# Fitting a nanobody to the surface of LolA

The binder in this study covers a stretch of β-sheet and its bordering loops on LolA, the outer membrane lipoprotein carrier protein from Gemmatimonadota. This surface mixes hydrophobic side chains with polar and charged ones.

Target sequence: MTNMPRCSARTIAMVAMVAMALPADAPLSAQSVADAEAAYARVVKSWSTTRTLQANFDQTITNPILGRTVASRGVFVQERPNRVSITFTEPAGDRIVGDGKSLWVYLPSSTPGQVLKLPADADGAIVADLLGQLLDAPRRTFTITGGEHQSIDGRSTRRVQLVPKSPSAVPFSKAVLWLDDTASRPVRVQVLDQQGVDRTITLTSWVPDAVLPKDAFTFVTPKGVKVSTKLPGSR

Starting nanobody, 117 residues: EVQLVESGGGLVQPGRSLTLSCAASGFILGFNIVGWYRQAPGKQRELVAAIFGGSTEYADSVKGRFTISRDNAKNSIYLQMNSLRPEDTALYYCAASNSLLSSRTYWGQGTQVTVSS

Structure prediction before any mutation:
Amino acid sequence: MTNMPRCSARTIAMVAMVAMALPADAPLSAQSVADAEAAYARVVKSWSTTRTLQANFDQTITNPILGRTVASRGVFVQERPNRVSITFTEPAGDRIVGDGKSLWVYLPSSTPGQVLKLPADADGAIVADLLGQLLDAPRRTFTITGGEHQSIDGRSTRRVQLVPKSPSAVPFSKAVLWLDDTASRPVRVQVLDQQGVDRTITLTSWVPDAVLPKDAFTFVTPKGVKVSTKLPGSR
Amino acid sequence: EVQLVESGGGLVQPGRSLTLSCAASGFILGFNIVGWYRQAPGKQRELVAAIFGGSTEYADSVKGRFTISRDNAKNSIYLQMNSLRPEDTALYYCAASNSLLSSRTYWGQGTQVTVSS
């Protein structure tokens, strides 16, 4: 995209210098794809050296089959490679904790009195390892396209699309990352699963290598809460 | 294995009521977005009602007449259908999805509701 030049009143005609604005929704090009690949590589490199993360998030999940969009927000905490803690502030009290051995799903806002305990490798557990699936995958996992600039909440970002080369490589059919142009971090992540469910997460803060409490990834079952071990959607 | 089984359909006269039930096995229904859909002959499947947590939603055509509810102890959801109209005639499906944990949506086989004099 190009700048509009300014107009100067010179006499008379001579020296009107104009500036062109940066393009906004430019079509894809070879340079655009190269820019997408470079942005992705920069964020992957930064992520590879990050041990812990604390991030605030806003999330929407849209399921087109059920006709619903569900909004939530909270704090995401991760210690690589496989420990995660999600504390929801909306809906308050809900928690998801991956302690490295099990995934604990505690949703008292919808299912009071129960917590679901799943194996850490439970089928389709996108939420347990989303950043790893996007940023720790082998380089050849994805076809990378995009490269367009987009502003998100005043932050300049580069939009990067990831399409898995094999349907079995990850539990989604497409992902879109909005990567900050100056900080090597994602600002927004959109994941489309194989049933068309759209999970969009805007990371409203990003604190790499945060100092975490010793019990950050420990779920303690509250008194009176029943632990259930059935896997949703599996054999 | 995961299953959703609907029941309670039938033939009823306009203005009467029916209650549909959907029982889930192989998963805990309360950790899912769950709903009722219907498909009339020659039409697209449409949402009737959905429930997640304490939130419910209804299609405009059924608001005030239909009520969705969930019984977590029985791992079941229900659709109370009051003031039935011939336009409510359809195959009614139960569906569940856990978009926090899984990418899958599960469908029941459907139960027929026919409203005619």

All structures and binding effects described here are predicted by computation, not measured. Numbering runs sequentially along each chain, rather than by an antibody scheme.

At the start, the nanobody meets LolA with its three variable loops, CDR1, CDR2 and CDR3, and with part of its framework. Each variant is made from, and compared with, the current lead, meaning the best design so far.

## CDR3 and the neighbouring loops

Variant 1 makes two CDR3 edits, S97→R and L101→G. S97 hydrogen-bonds to target N63 and rests on L66, while L101 contacts target V105 and pairs its backbone with that of A125. How does the variant compare?

Result: It scores level with the starting design, which remains the lead. R97 forms a salt bridge with target D193 and contacts Q195, whereas G101 only grazes the surface. The gains and losses may cancel.

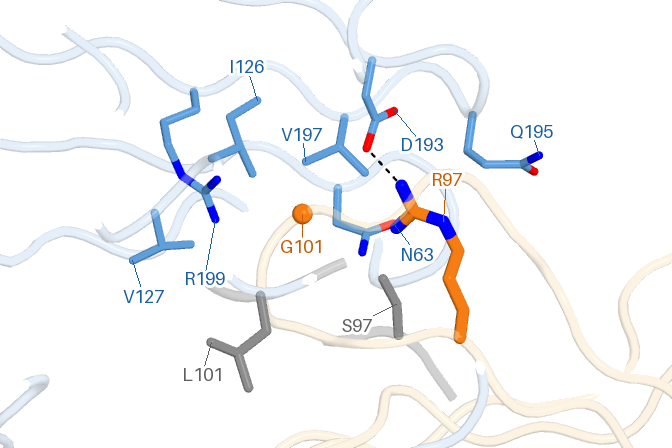
L101→G and S97→R, with old side chains in gray, new ones in orange, and target residues including N63, D193 and Q195 in blue. Dashes in these pictures mark polar contacts in a single prediction; the text follows the consensus of the predictions, so the two can differ.

Variant 2 is F31→Y, in CDR1. The phenylalanine lies against target V105, L107, T111, Q114, V115 and L116. What does adding a hydroxyl to the ring do?

Result: The score hardly moves, and the edit is not kept. Y31 has no lasting target contact, though binder N72 now meets target T111 and binder L100 meets target I96. The contacts do not readily explain why leaving that patch costs so little.

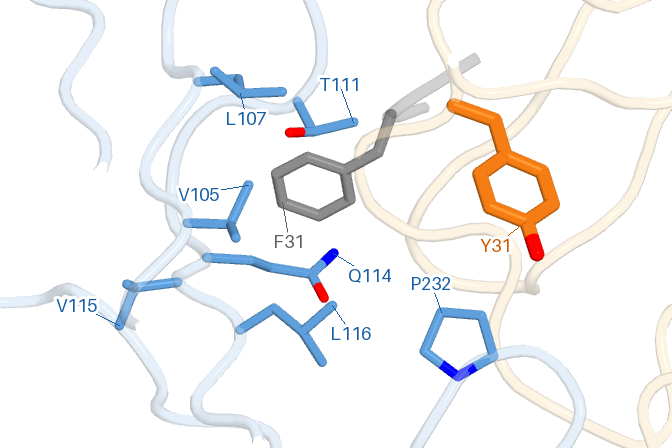
F31→Y beside target V105, L107, T111, Q114 and L116.

Variant 3 combines S55→D in CDR2 with S99→G in CDR3. S55 brushes target R68, while S99 contacts target I61 and hydrogen-bonds through its backbone to R199. Which way does the score go?

Result: It stays about the same, so the lead is unchanged. D55 forms a salt bridge with target R68, and G99 keeps the backbone bond but loses target I61. The charge pair may offset that loss, or both changes may be minor.

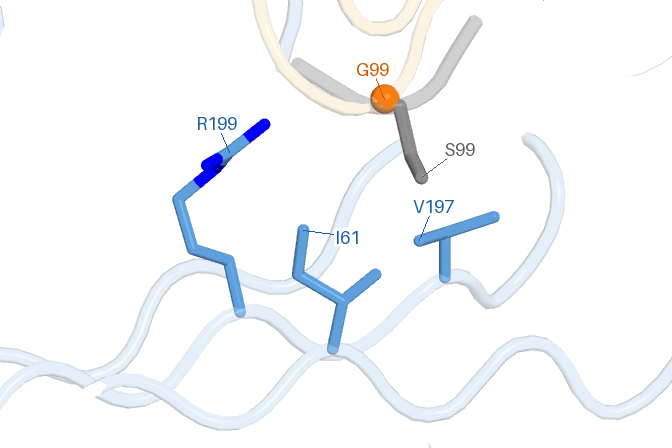
S99→G near target I61, V197 and R199.

Variant 4 carries G26→H in CDR1 and S99→R. G26 skims target K230 and L231, and S99 sits at target I61 and R199. How do larger side chains fare here?

Result: This variant scores below the current lead and is dropped. It has no reliably predicted binding pose, so its contacts are unknown. An arginine beside target R199 could bring repulsion or crowding, but the histidine may also be responsible.

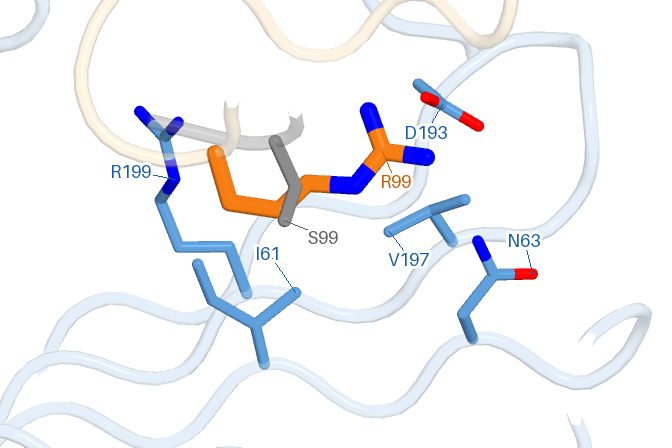
S99→R among target I61, N63, D193, V197 and R199.

Variant 5 replaces two glycines, with G26→A and, in CDR2, G54→I. The first has only glancing contact with target K230 and L231, the second with target S109. What follows?

Result: The variant roughly ties the lead and is set aside. A26 finds no steady partner, and I54 still just brushes target S109. The binder shifts, taking its F31 off target V105 and L107. Both edited positions seem too peripheral for these side chains to add packing.

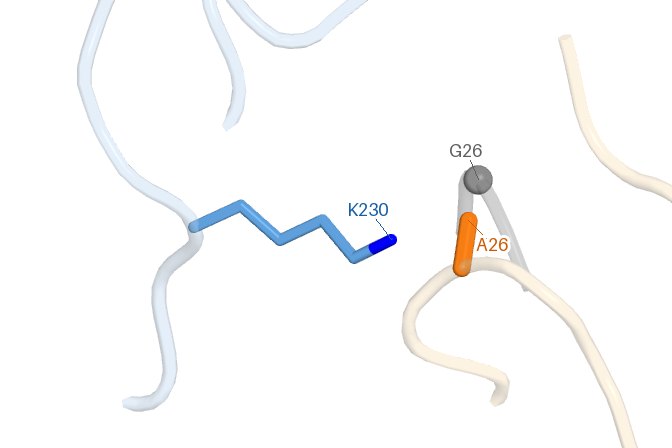
G26→A near target K230, with the old binder laid onto the new pose.

Variant 6 is S97→G alone, removing the CDR3 side chain that hydrogen-bonds to target N63 and touches L66. How does the design respond?

Result: It scores about the same, and the lead keeps its serine. G97 makes no stable contact, and binder L100 and S103 lose their contacts with target R199 and D193, respectively. The serine's hydrogen bond probably adds little, perhaps because water can satisfy the same groups.

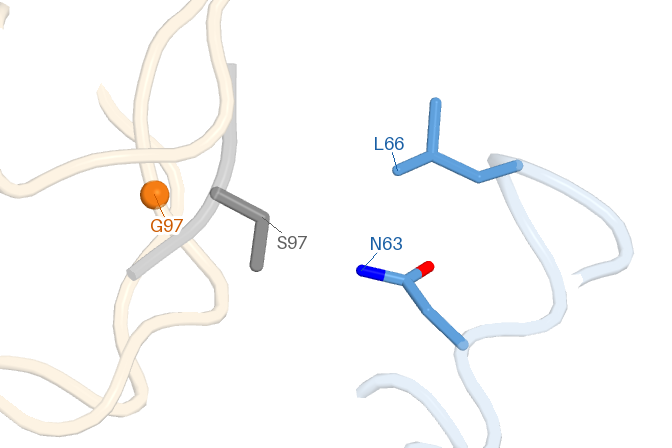
S97→G beside target N63 and L66.

## The patch around target V105 and L116

Variant 7 exchanges two CDR1 rings for aliphatic side chains, through F27→I and F31→L. F27 grazes target K230, L231 and P232, while F31 covers the patch that includes target V105, L107 and L116. What is the effect?

Result: The score falls below that of the lead, which stays in place. No dependable pose emerges. Leucine may lack the size or flat shape shared by phenylalanine and tyrosine at position 31, though this pair of edits cannot establish that.

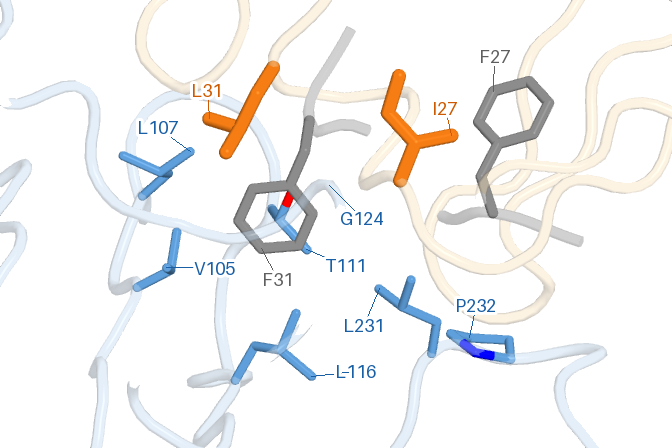
F31→L and F27→I with target V105, L107, L116, L231 and P232.

Variant 8 brings L100→Y and S102→R to CDR3. L100 rests on target L107 and makes a backbone hydrogen bond to R199, while S102 scarcely reaches target G124. Where does this pair rank?

Result: It scores above the starting design and becomes the current lead. Y100 lies against target V105, L116 and L118. R102 forms a salt bridge with target D123, pairs its backbone with G124 and contacts P171. A broad ring plausibly suits the hydrophobic strands, and a positive charge the acidic loop, but their contributions are not separated here.

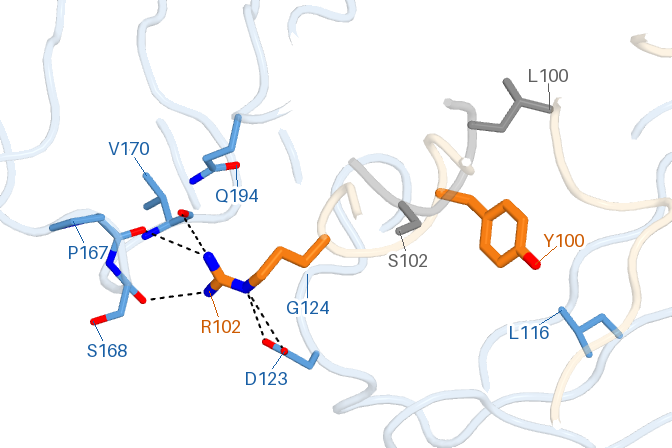
L100→Y and S102→R with target residues including L116, D123 and G124.

## Target R68 and the rim of the site

Variant 9 pairs I33→T in CDR1 with S55→E in CDR2. In the current lead, I33 contacts target N63, I65 and L66, and S55 lightly touches target R68. What do more polar residues do here?

Result: The score is essentially unchanged, and neither edit is kept. T33 retains only target L66, E55 forms a salt bridge with target R68, and binder Y100 loses target L116. As with aspartate, an acid at position 55 brings no net gain in this pairing, possibly because water competes for the charges.

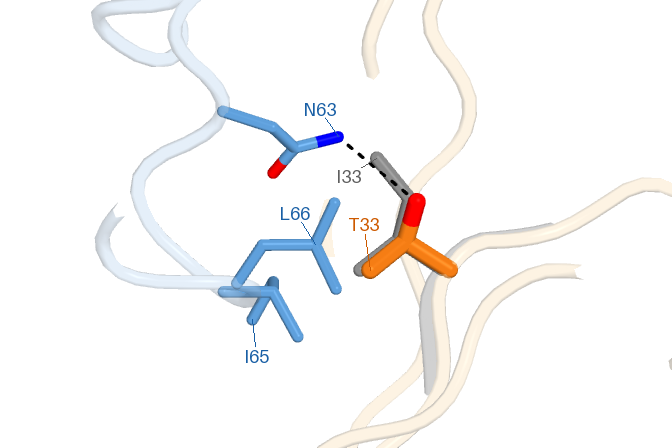
I33→T beside target N63, I65 and L66.

Variant 10 makes G26→S and F27→I. Both CDR1 residues have only faint contact with the target segment from K230 to P232. How does it score?

Result: It is on a par with the lead, which is retained. S26 meets target P232, I27 skims target S228 and K230, and the pose shifts so that binder F31 leaves target V105 and L107. Tolerance of F27→I here suggests that F31→L is the costlier edit in variant 7, although the backgrounds differ.

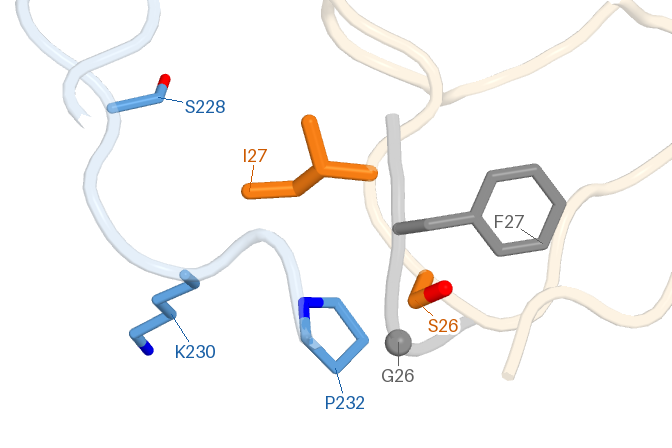
F27→I and G26→S near target S228, K230 and P232.

## CDR3 along the sheet

Variant 11 combines S97→F with R102→N. S97 now only brushes target I65, while R102 engages target D123, G124 and P171. What comes of adding a ring and removing a charge?

Result: The two designs score alike, so the lead stands. F97 settles against target I61, N63, L66 and V197. N102 gives up the salt bridge but keeps the backbone pairing with target G124, touches I126 and hydrogen-bonds to the backbone of P171. Either the charge is dispensable or the new contacts compensate.

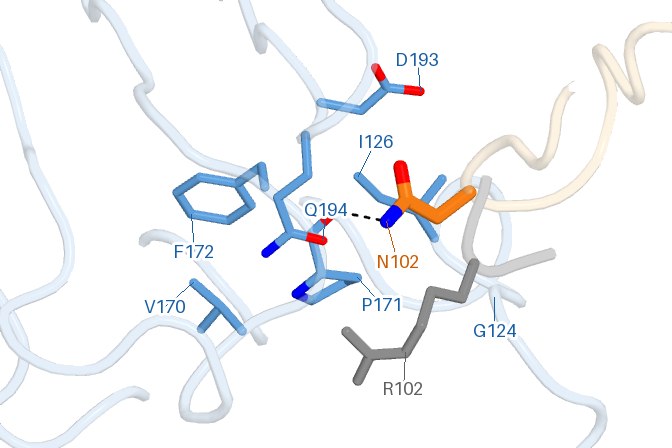
R102→N among target residues including G124, I126 and P171.

Variant 12 is Y100→S alone. The tyrosine covers target V105, L116 and L118, and serine offers a hydroxyl without the ring. How do they compare?

Result: Serine scores below tyrosine and is rejected. The binder can no longer be placed with confidence. Since both leucine and tyrosine support a defined pose, position 100 probably needs hydrophobic bulk.

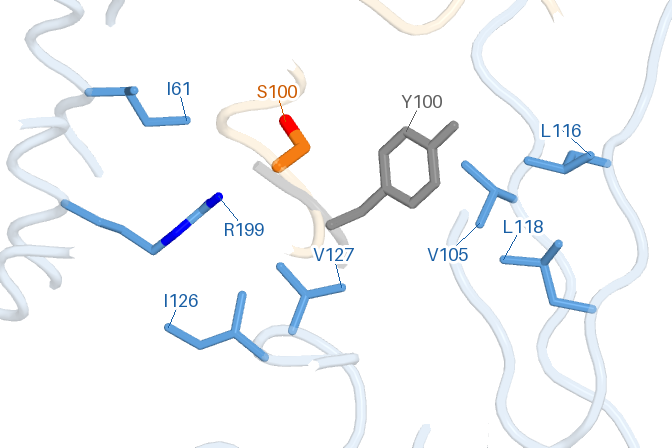
Y100→S near target V105, L116, L118 and V127, with the variant laid onto the earlier design's pose.

Variant 13 joins Y100→S with R102→S, replacing both the ring on the target's hydrophobic strands and the arginine paired with target D123. What happens with serine at both positions?

Result: This also scores below the lead, again without a trustworthy pose, so Y100 and R102 stay. The edit at position 100 lowers the score by itself, leaving the effect of R102→S uncertain.

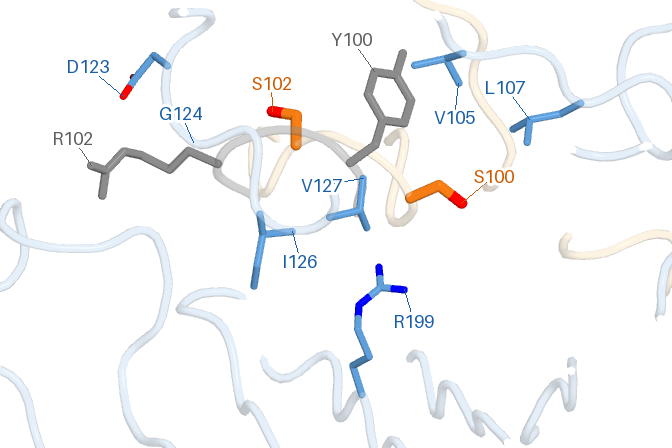
R102→S and Y100→S near target V105, L107, D123 and G124, with the variant laid onto the earlier design's pose.

Variant 14 carries S103→Q and R104→L. S103 hydrogen-bonds to target D193, and R104 forms a salt bridge with target D123. How does the score respond?

Result: It holds steady, and the edits are not adopted. Q103 has no persistent contact, and L104 merely grazes target D193. The lost polar contacts appear to matter little, perhaps partly because binder R102 can also pair with target D123.

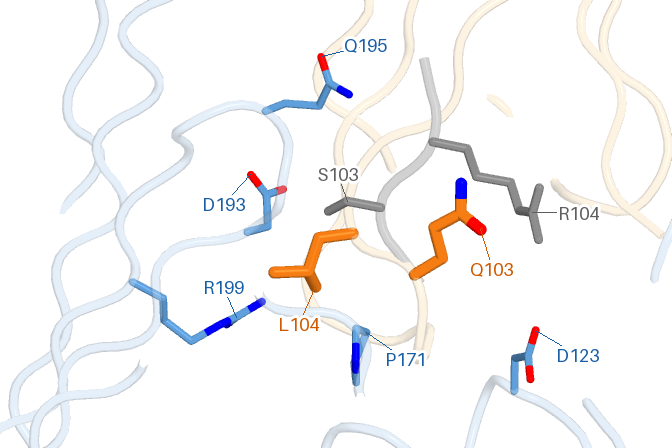
S103→Q and R104→L with target D123, P171, D193, Q195 and R199.

Variant 15 is S99→L alone. In the current lead, S99 engages the target only through a backbone hydrogen bond to R199. What difference does leucine make?

Result: The variant scores far above the lead and replaces it. L99 keeps the backbone bond and presses against target I61. Binder E57 gains contact with target R68, and framework residues R70 and N72 gain hydrogen bonds to target S110, although some packing on target L116 and D193 is lost. Leucine likely buries hydrophobic surface that serine and glycine cannot cover, without the charge of arginine.

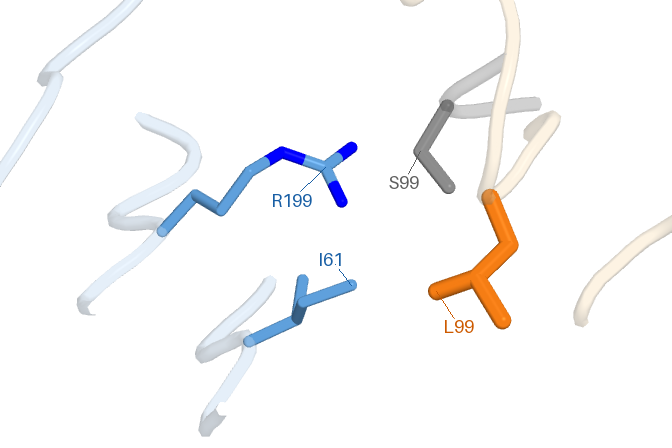
S99→L beside target I61 and R199.

## The target loops at S110 and Q195

Variant 16 combines F52→Y in CDR2 with S103→T in CDR3. F52 rests on target V70, and S103 hydrogen-bonds to target D193. What do an extra hydroxyl and an extra methyl group do?

Result: Together they score above the current lead, and both are carried forward. Y52 keeps target V70 and reaches S110. T103 preserves the bond to target D193, contacts Q195 and V197, and adds a backbone hydrogen bond to Q195. Binder S55 and T105 also gain hydrogen bonds, while binder Y37 loses target L66. Each edit seems to extend an existing fit, but neither can be credited alone.

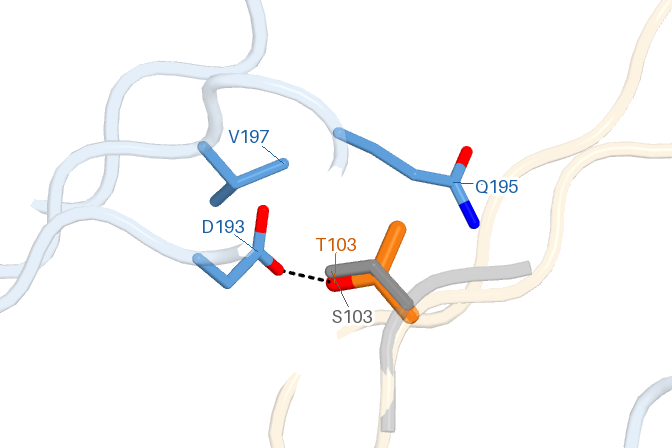
S103→T beside target D193, Q195 and V197.

Variant 17 makes F31→V and V34→G in CDR1. F31 lies across target V105, L107, T111, Q114 and L116, whereas V34 hardly touches target L66. How does this pair fare?

Result: It scores far below the lead and is discarded. V31 only skims target S110 and T111, and binder G30 loses its backbone hydrogen bonds to them. Valine may be too short to replace the ring, and glycine at position 34 may loosen the base of the loop. Either or both could account for the drop.

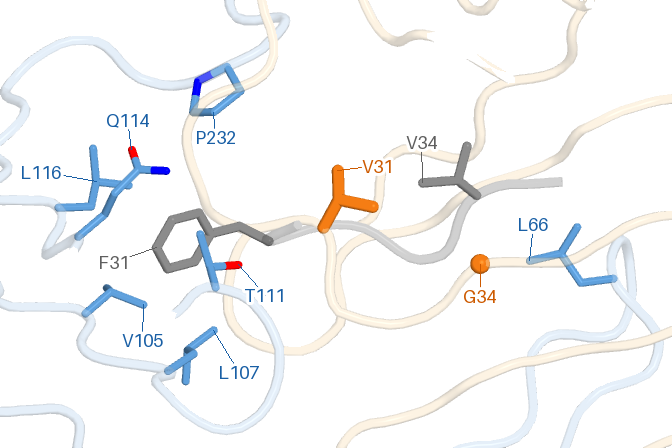
F31→V and V34→G with target residues including L66, V105, L107, T111 and L116.

## The whole interface

The best design is variant 16, which scores far above the start and has a confidently predicted interface. It carries F52→Y, S99→L, L100→Y, S102→R and S103→T.

Final sequence: EVQLVESGGGLVQPGRSLTLSCAASGFILGFNIVGWYRQAPGKQRELVAAIYGGSTEYADSVKGRFTISRDNAKNSIYLQMNSLRPEDTALYYCAASNLYLRTRTYWGQGTQVTVSS

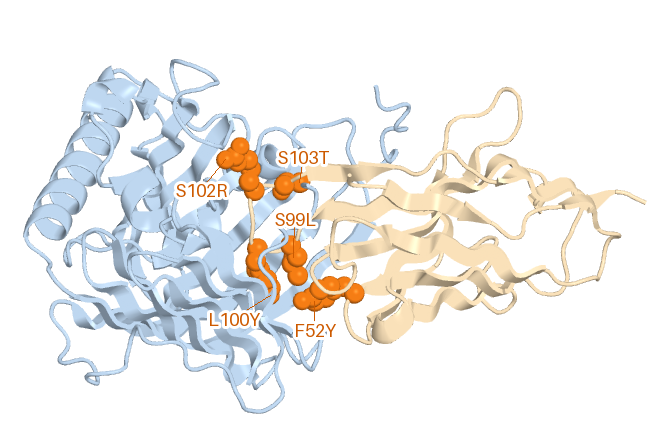
The final complex, with the target in pale blue, the binder in pale orange and the side chains that differ from the start as orange spheres.

The predictions chiefly favor hydrophobic bulk where CDR3 meets LolA's sheet. Binder positions 99 and 100 have the clearest support, since each is tested by a single edit. In the final model, L99 contacts target I61 and V70, and Y100 has settled among target I61, F88, I96, L107 and V127. In CDR1, an aromatic residue is favored at position 31. That evidence is less direct, because the unfavorable replacements come with second edits and some variants lose the ring's contacts without penalty.

Around this core, the favored side chains combine packing with polar groups: tyrosine at binder position 52 beside target V70 and S110, threonine at 103 beside target D193 and Q195, and arginine at 102 beside target D123. All arrive in paired edits, and asparagine is also tolerated at 102 alongside S97→F. Position 97 accepts varied side chains, and variants adding salt bridges from positions 55 or 97 show no net gain in predicted binding.

The predictions argue against serine at binder position 100 and, less certainly, against arginine at 99, smaller aliphatic residues at 31 and glycine at 34. They favor a binder that covers LolA's hydrophobic strands with leucine and aromatic rings and meets the surrounding loops with polar groups.